Target, small ribosomal subunit protein uS8 from Candidatus Liptonbacteria bacterium: MYYDLLPKIKNAVLARKASLIVPFSRMNFEVAKVLVKGKYLRDVQKKVINRHNFLEIKIAYLDNQPFLTNFKIFSKPSRHIYVNYRELRSVRNGYGLAILSTPKGILDNREAKKNKVGGEYLFEVW

Starting binder, a 121-residue nanobody (VHH): QVQLVESGGGLVQPGGSLRLSCAASGITLSDNLYGWYRQAPGKQRELVARSERNGKLRYADSVKGRFTISRDNDKSTVYLQMNSLKPEDTAVYYCNIVDLNVDYGPYKESWGQGTQVTVSS

Predicted starting complex, target first:
Amino acid sequence: MYYDLLPKIKNAVLARKASLIVPFSRMNFEVAKVLVKGKYLRDVQKKVINRHNFLEIKIAYLDNQPFLTNFKIFSKPSRHIYVNYRELRSVRNGYGLAILSTPKGILDNREAKKNKVGGEYLFEVW
Amino acid sequence: QVQLVESGGGLVQPGGSLRLSCAASGITLSDNLYGWYRQAPGKQRELVARSERNGKLRYADSVKGRFTISRDNDKSTVYLQMNSLKPEDTAVYYCNIVDLNVDYGPYKESWGQGTQVTVSS
């Protein structure tokens, strides 16, 4: 789940790692793909080793500065936050990204607004 | 195709000023990152100034307070205002654009051909 994935990514960033490997999950794969599209991550690939599935996540840096510096989790197993697409606003004056679970899949706030879909507000990254 | 053309370089006396321009074609600046780098003879290319994703600007320590990076989105142009120039600023200056709107893989960097800045008495 993303609430386990995001801390692992932040720890890898703080350790200045080029990549990390985590167990595969469909949700984490979809979340990571949206973060790659948003250029907070460099790449994500599914790896199969001896019939076990993993994700290799490559971290994005420019001049030794990470693109993903922090996150804030909004929806948790004990509390789910839902928003209408009209309630979506810029994250940190457009320098951050919000990730939603919508009827059209896992989307960032820009795609959700463009497609006029609301959903569960999962987390923000910057 | 993104193309970057630098201009505004030249010969200037110490203490003088120059304004470098970088005309970008094939890309919109407002969604992307921009920067200036320089390379002196026998040295590696180094960062001078650039935008960062958090909306802040970053400068090399050697140029802080003397150089100012800016852009004009309508003209698709990146600028570097260089004041109080020193002989140590002599280098070829390169414009850099980081395109965040590519369809595949990571971002894509584009570089200009460079413009010579020479500071000498």
């Amino acid at each position: 789940m993303y609430y386990d994935l995001l801390p692992k990514i932040k720890n890898a960033v703080l350790a200045r790692k080029a990549s990390l490997i985590v167990p595969f999950s469909r949700m984490n794969f979809e979340v990571a793909k949206v973060l790659v599209k948003g250029k907070y991550l460099r790449d994500v690939q599914k790896k199969v080793i001896n019939r076990h599935n993993f994700l290799e996540i490559k971290i994005a840096y420019l001049d030794n500065q990470p693109f993903l510096t922090n996150f804030k989790i909004f929806s948790k197993p004990s509390r789910h936050i839902y928003v209408n697409y009209r309630e979506l606003r810029s994250v940190r004056n457009g320098y951050g990204l919000a990730i939603l679970s919508t009827p059209k899949g896992i989307l960032d706030n820009r795609e959700a607004k463009k497609n006029k879909v609301g959903g569960e507000y999962l987390f923000e990254v910057w | 195709q993104v193309q970057l053309v630098e201009s505004g370089g030249g010969l200037v006396q110490p203490g003088g000023s120059l304004r470098l321009s970088c005309a970008a074609s094939g890309i919109t600046l407002s969604d992307n990152l921009y920067g200036w780098y320089r390379q002196a003879p026998g040295k590696q290319r180094e960062l001078v100034a650039r935008s960062e994703r958090n909306g802040k600007l970053r400068y090399a320590d050697s140029v802080k307070g003397r150089f100012t990076i800016s852009r004009d989105n309508d003209k698709s142009t990146v600028y570097l205002q260089m004041n109080s120039l020193k002989p140590e600023d002599t280098a070829v200056y390169y414009c850099n654009i980081v395109d965040l709107n590519v369809d595949y893989g990571p971002y894509k960097e584009s570089w200009g051909q460079g413009t010579q800045v020479t500071v000498s008495s």

The site on the target spans helical residues Val36 to Gly38, the following stretch from Lys39 to Arg42, a loop from Ala60 to Phe67, and nearby Thr69, Tyr95 and Trp126. The nanobody meets it mainly through CDR2 and CDR3, with Leu33 of CDR1 against target Phe67 and framework Tyr37 hydrogen bonded to target Asp63. Numbering is sequential along each chain, not by an antibody scheme. All structures and effects here come from computation, not measurement. Each variant is compared with its parent, the best design up to that point.

R53L and D103P alter CDR2 and CDR3. Binder Arg53 hydrogen bonds to the backbone of target Gly38 and Lys39 and lies against Lys39, Tyr40 and Phe67, while binder Asp103 has no steady contact. The predicted grip on the target loosens sharply. Leu53 keeps only Phe67, and Pro103 gains nothing. The lost bonds may matter, or proline may constrain CDR3 awkwardly.

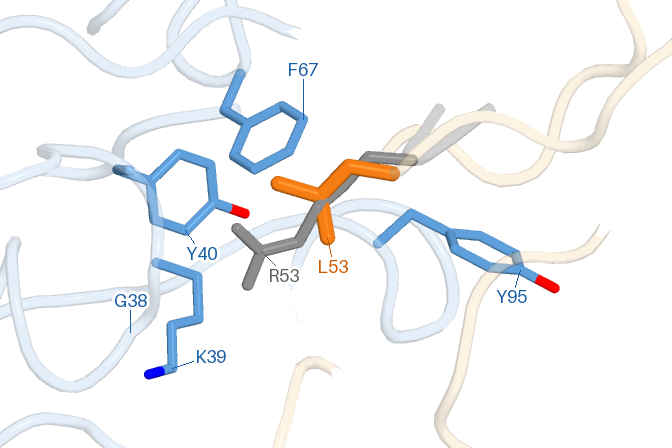
R53L beside target Gly38, Lys39, Tyr40 and Phe67, with the old side chain gray, the new one orange and target residues blue. Throughout, dashed lines are the polar contacts of just the one model drawn; the text follows the consensus of the predictions, so the two can differ.

R53T and R58N replace the same arginine and a second one in CDR2, which forms a salt bridge with target Asp63 and touches Gln65. Computed affinity, with the parent as reference, decreases greatly. The variant cannot be placed reliably on the target. Two short polar side chains may simply cover too little surface.

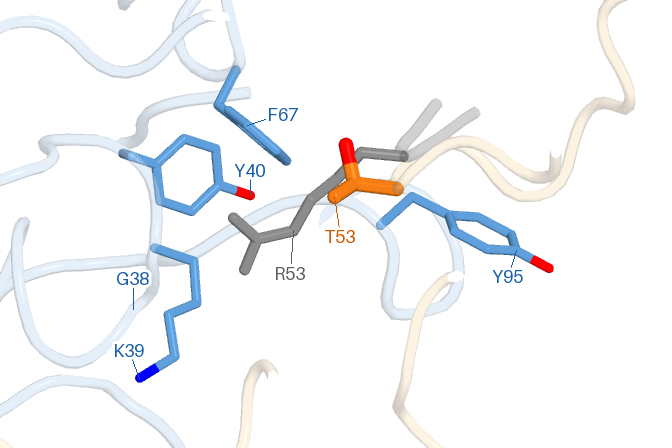
R53T with target Gly38, Lys39, Tyr40 and Phe67.

P106E and Y107W change neighbors in CDR3. Pro106 grazes target Lys39, and Tyr107 rests on Leu62 and Phe67 while bonding to the Tyr61 backbone. After these substitutions, predicted affinity is higher, and the variant becomes the parent. Glu106 forms a salt bridge with target Arg42 and a backbone hydrogen bond to Lys39, and Trp107 covers Arg42, Ala60 and Phe67. Binder Tyr104 gains target Lys37, though binder Arg53 and Gly105 lose their bonds to Lys39. The charge pair and broader ring plausibly outweigh the losses.

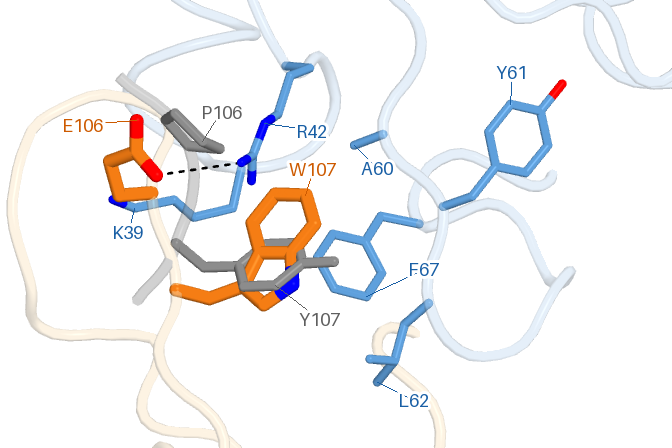
Y107W and P106E among target Lys39, Arg42, Ala60, Tyr61, Leu62 and Phe67.

R53K and L100A involve two residues that touch target Phe67: Arg53, which also meets Tyr40 and bonds to the Gly38 backbone, and Leu100 of CDR3. Modelled binding is reduced. Lys53 preserves the arginine's contacts, but Ala100 only skims the surface and the pose shifts. Despite new contacts elsewhere, binder Val102 and Asp103 lose their backbone bonds to target Lys39. Alanine may be too small to seat the loop.

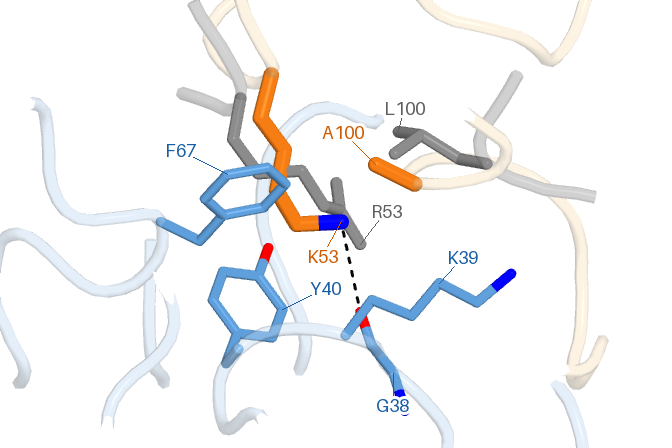
R53K and L100A near target Gly38, Lys39, Tyr40 and Phe67.

R53Q and G55A pair another change at Arg53 with one at CDR2 Gly55, which brushes target Tyr95. The variant's grip is predicted to loosen considerably. Gln53 touches Phe67 and bonds to its backbone but leaves Gly38 and Tyr40, Ala55 has no steady partner, and binder Val102 loses its bond to target Lys39. Thinner coverage of the site is one possible cause, and loss of glycine's flexibility is another.

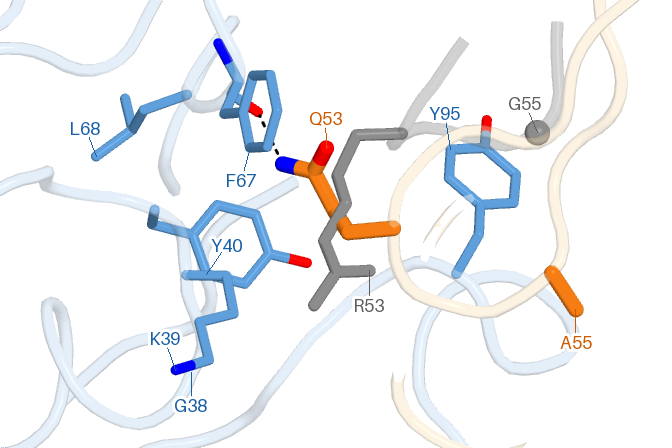
R53Q and G55A with target Gly38, Tyr40, Phe67 and Tyr95.

R50K and R58K act on CDR2, where Arg50 lies against target Leu62 and Arg58 engages Asp63 and Gln65. Relative to the parent, expected affinity decreases steeply. No dependable binding arrangement emerges. Both charges are retained, which suggests that side-chain shape or hydrogen bonding matters at one or both positions.

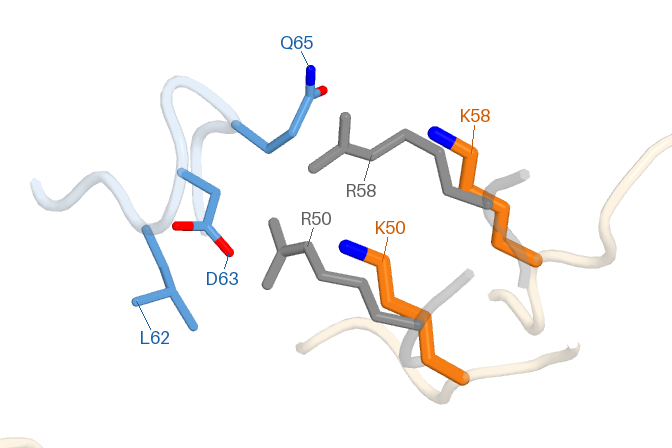
R58K and R50K facing target Leu62, Asp63 and Gln65.

R53D and E106G replace Arg53, at target Gly38, Tyr40 and Phe67, and Glu106, which holds target Lys39 and Arg42. Predicted affinity is much lower afterward, and the structure of the complex is uncertain. Glycine cannot form the salt bridge, and aspartate probably suits the aromatic patch poorly.

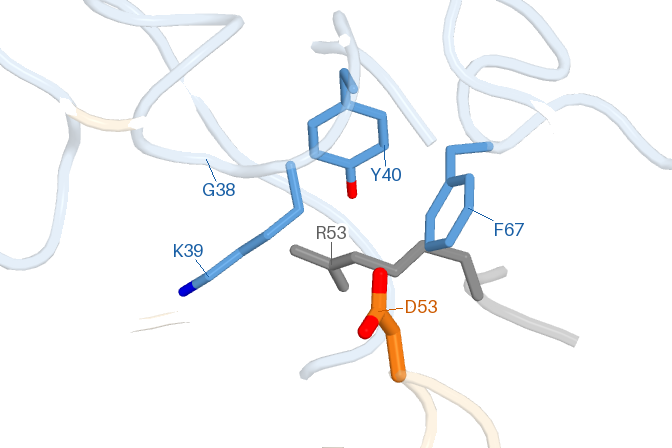
R53D beside target Gly38, Lys39, Tyr40 and Phe67.

R53A and N54I remove the same Arg53 contacts and change adjacent Asn54, which touches target Trp126. Following these substitutions, computed binding is greatly reduced. With no trustworthy placement, the cause is unclear, though alanine offers little surface and branched isoleucine may fit the CDR2 turn badly.

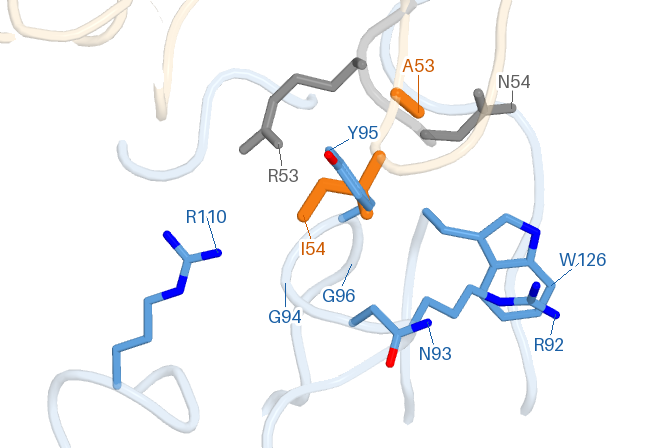
N54I and R53A, laid onto the earlier design's pose, with target Arg92, Tyr95, Arg110 and Trp126.

E52L and R58L put two leucines into CDR2. Glu52 only just reaches target Gln65, while Arg58 touches it and pairs with Asp63. The modelled grip tightens, and this variant is the new parent. Both leucines lie against Gln65, and binder Leu100 gains a backbone hydrogen bond to target Lys39. The Asp63 salt bridge is thus dispensable here, perhaps because nonpolar contact along the glutamine costs less in shed water than contact by charged groups.

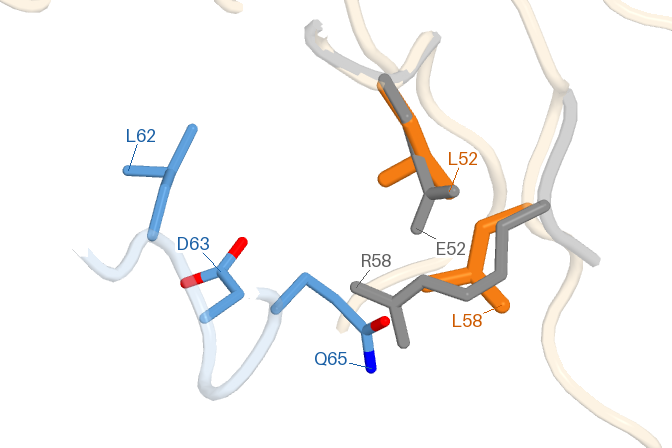
R58L and E52L with target Leu62, Asp63 and Gln65.

L100V and E106W change two CDR3 residues whose backbones bond to target Lys39. Leu100 also touches Phe67, and Glu106 pairs with Arg42. Against the parent, predicted affinity decreases. Val100 touches only Lys39, while Trp106 spreads over Lys39, Leu41, Arg42 and Ala60. Both backbone bonds and the salt bridge disappear, as do binder Asp103's bond to Lys39 and binder Tyr104's hold on the helix. Extra bulk seems a poor trade for these interactions.

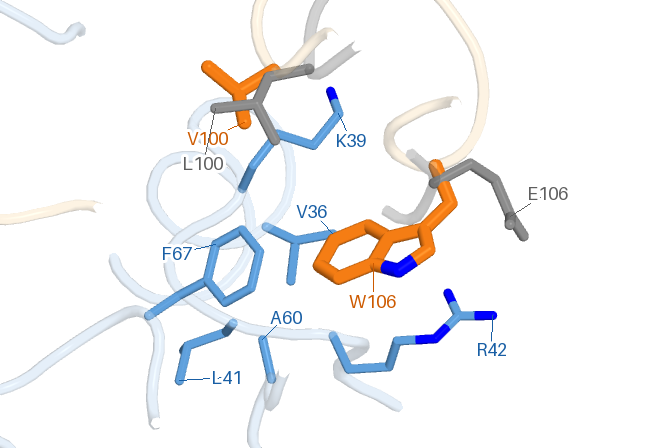
E106W and L100V among target Lys39, Leu41, Arg42, Ala60 and Phe67.

N54W and L100Q replace Asn54, next to target Trp126, and Leu100, at target Lys39 and Phe67. The resulting affinity is computed to be far lower. Trp54 meets Tyr95 instead, and Gln100 keeps the backbone bond but leaves Phe67. Some contacts form at target Asp63, but binder framework Arg71 loses its hydrogen bond to Tyr95, and binder Glu106 its bond to Lys39. The large ring may crowd this edge of the site.

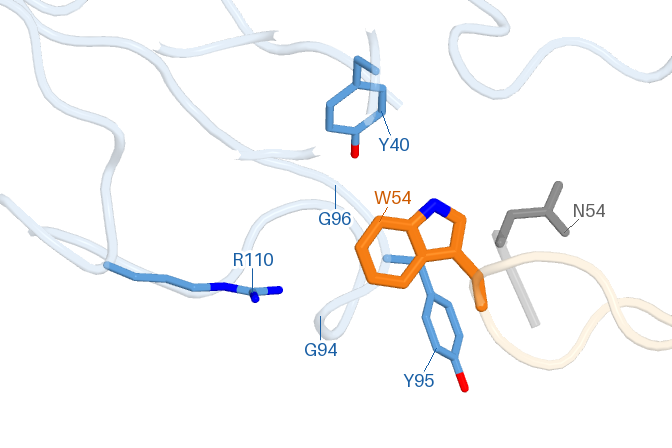
N54W, with the old binder laid onto the new pose, near target Tyr40, Tyr95 and Arg110.

R53I and W107Y alter Arg53, at target Gly38, Tyr40 and Phe67, and Trp107, at Arg42, Ala60 and Phe67. Predicted binding is strongly reduced. Ile53 retains only Phe67. Tyr107 regains Leu62 and the Tyr61 backbone but gives up Ala60, and contacts with target Lys37, Tyr95 and Trp126 vanish elsewhere. Branching close to the backbone at 53 may disturb the seating of CDR2.

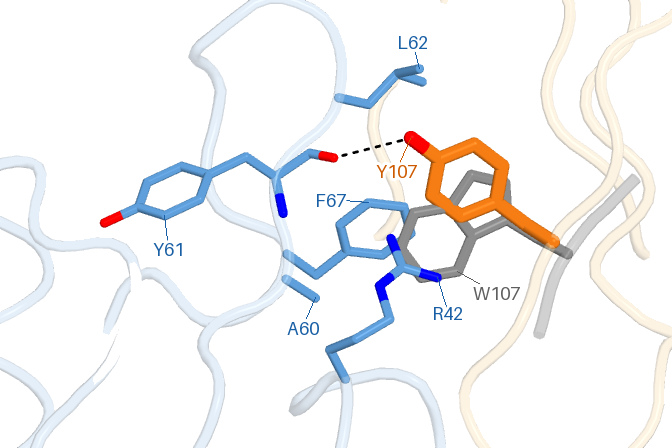
W107Y among target Arg42, Ala60, Tyr61, Leu62 and Phe67.

L52V and R53L change Leu52, which rests on target Gln65, together with Arg53 at the Tyr40 and Phe67 patch. The expected grip loosens markedly. Leu53 lacks the Gly38 bond but covers Lys39, Tyr40 and Phe67, whereas Val52 has no steady contact. Binder Leu100 loses its bond to target Lys39, and binder Tyr104 leaves Lys37. Valine looks too short to reach Gln65, although its share of the effect is uncertain.

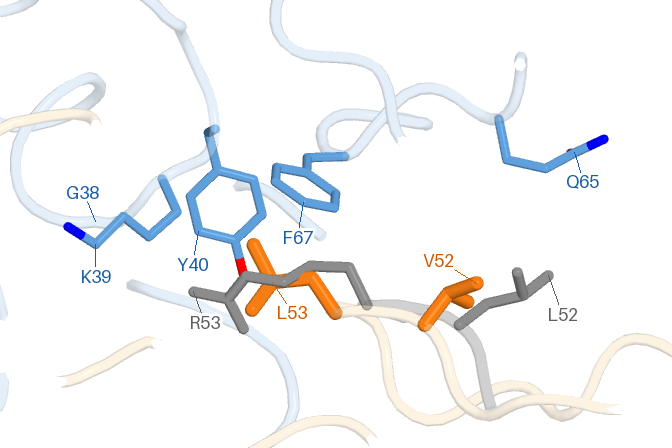
R53L and L52V with target Lys39, Tyr40, Gln65 and Phe67.

R50W and G105S enlarge two lightly engaged residues: Arg50 skims target Leu62 and Asp63, and CDR3 Gly105 skims Val36, Lys39 and Arg42. Modelled affinity decreases heavily from the parent's, and no convincing complex forms. The sparse contacts do not explain this, though either position may lack room.

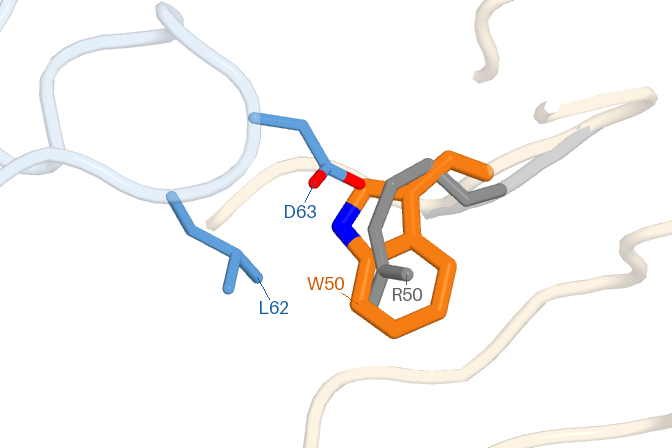
R50W, laid onto the earlier design's pose, beside target Leu62 and Asp63.

E106P and W107Y restore the starting residues where Glu106 holds target Lys39 and Arg42 and Trp107 covers Arg42, Ala60 and Phe67. After the reversion, predicted affinity is lower. Pro106 touches Arg42 without a salt bridge, and Tyr107 returns to Tyr61, Leu62 and Phe67. Binder Gly105 regains a bond to target Lys39, but binder Leu100 and Asp103 lose theirs. This supports the glutamate and tryptophan as a pair, without separating them.

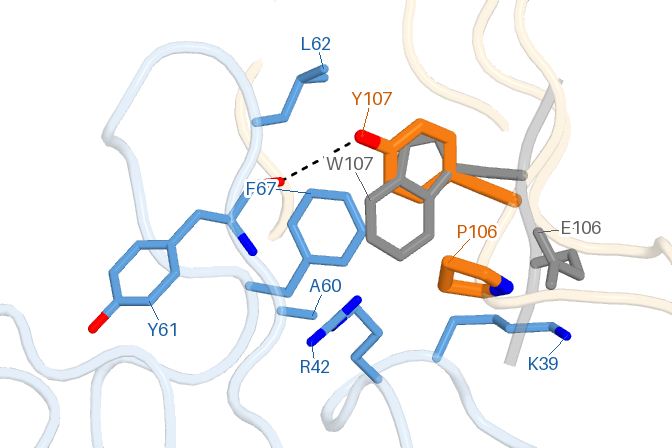
W107Y and E106P among target Lys39, Arg42, Ala60, Tyr61, Leu62 and Phe67.

R50M and Y104R replace Arg50, loosely beside target Leu62 and Asp63, and Tyr104, which lies against Val36 and Lys37 of the target helix. Computed binding is severely reduced, and the binder's position cannot be established. Arginine may be repelled by the helix's lysines, while methionine removes a positive charge near Asp63.

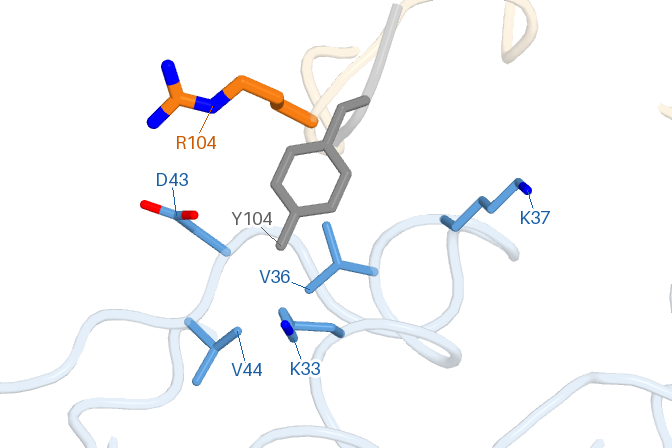
Y104R near target Lys33, Val36, Lys37 and Asp43.

L52F and L100M exchange the leucine at target Gln65 and the one at Lys39 and Phe67. The predicted grip loosens a great deal. Phe52 still meets Gln65, and Met100 touches both old partners without the backbone bond. Binder Asn54 and Arg71 detach from target Trp126 and Tyr95, so the bulkier ring may displace CDR2.

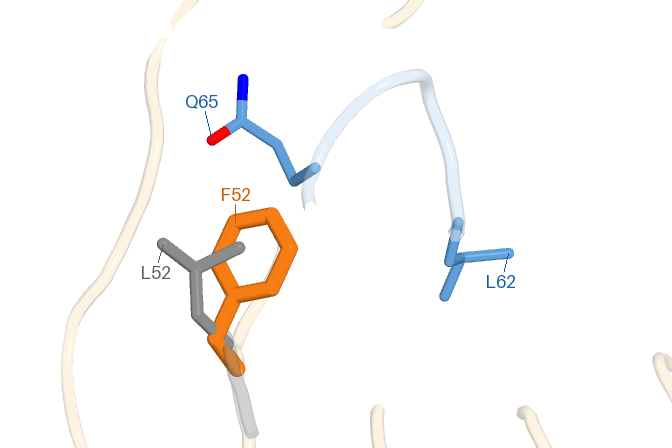
L52F beside target Leu62 and Gln65.

R53L and Y104D replace Arg53, at target Gly38, Tyr40 and Phe67, and Tyr104, at Val36 and Lys37. With the parent as reference, computed affinity increases, and the variant is kept. Leu53 covers Lys39, Tyr40 and Phe67, Asp104 touches Lys37, and binder Gly105 gains a hydrogen bond between its backbone and that of target Val36. A small acidic residue may let CDR3 settle against the basic helix, although no salt bridge appears. R53L accompanied large predicted losses with other partners, so those may owe much to D103P and L52V, but leucine itself is not shown to help.

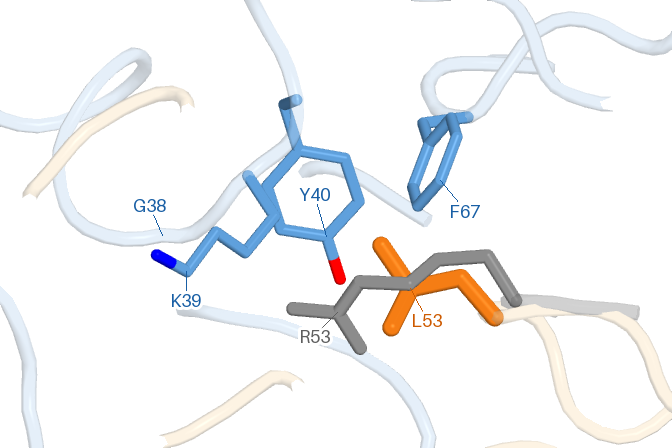
R53L with target Gly38, Lys39, Tyr40 and Phe67.

This variant is the best design, carrying E52L, R53L, R58L, Y104D, P106E and Y107W. Its interface is modelled with confidence, and its predicted binding is far stronger than that of the starting nanobody.

Final sequence: QVQLVESGGGLVQPGGSLRLSCAASGITLSDNLYGWYRQAPGKQRELVARSLLNGKLLYADSVKGRFTISRDNDKSTVYLQMNSLKPEDTAVYYCNIVDLNVDDGEWKESWGQGTQVTVSS

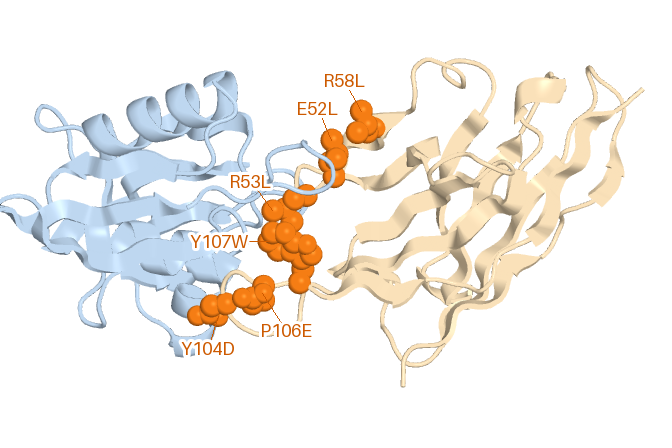
The whole final complex, with the target pale blue, the binder pale orange and side chains that differ from the start as orange spheres.

The predictions favor a CDR3 that surrounds target Lys39 with backbone hydrogen bonds, here from binder positions 100, 102, 103 and 106. They favor acidic side chains at 104 and 106, facing target Lys37 and Arg42, a broad aromatic ring at 107 over Ala60 and Phe67, and leucine at 100. In CDR2 they favor leucines at 52 and 58 against target Gln65, and leucine or arginine at 53 across Tyr40 and Phe67. Binder Asn54 at target Thr69 and Trp126, Arg71 at Tyr95, Tyr37 at Asp63 and Leu33 at Phe67 support the rest of the interface.

Every variant that replaces binder Arg50, Asn54 or Leu100 has weaker predicted binding. The predictions also disfavor short polar or beta-branched residues at 53, valine or phenylalanine at 52, positive charge at 104, and loss of the acid at 106. Since every variant changes two residues, these preferences describe combinations and are less certain for any single position.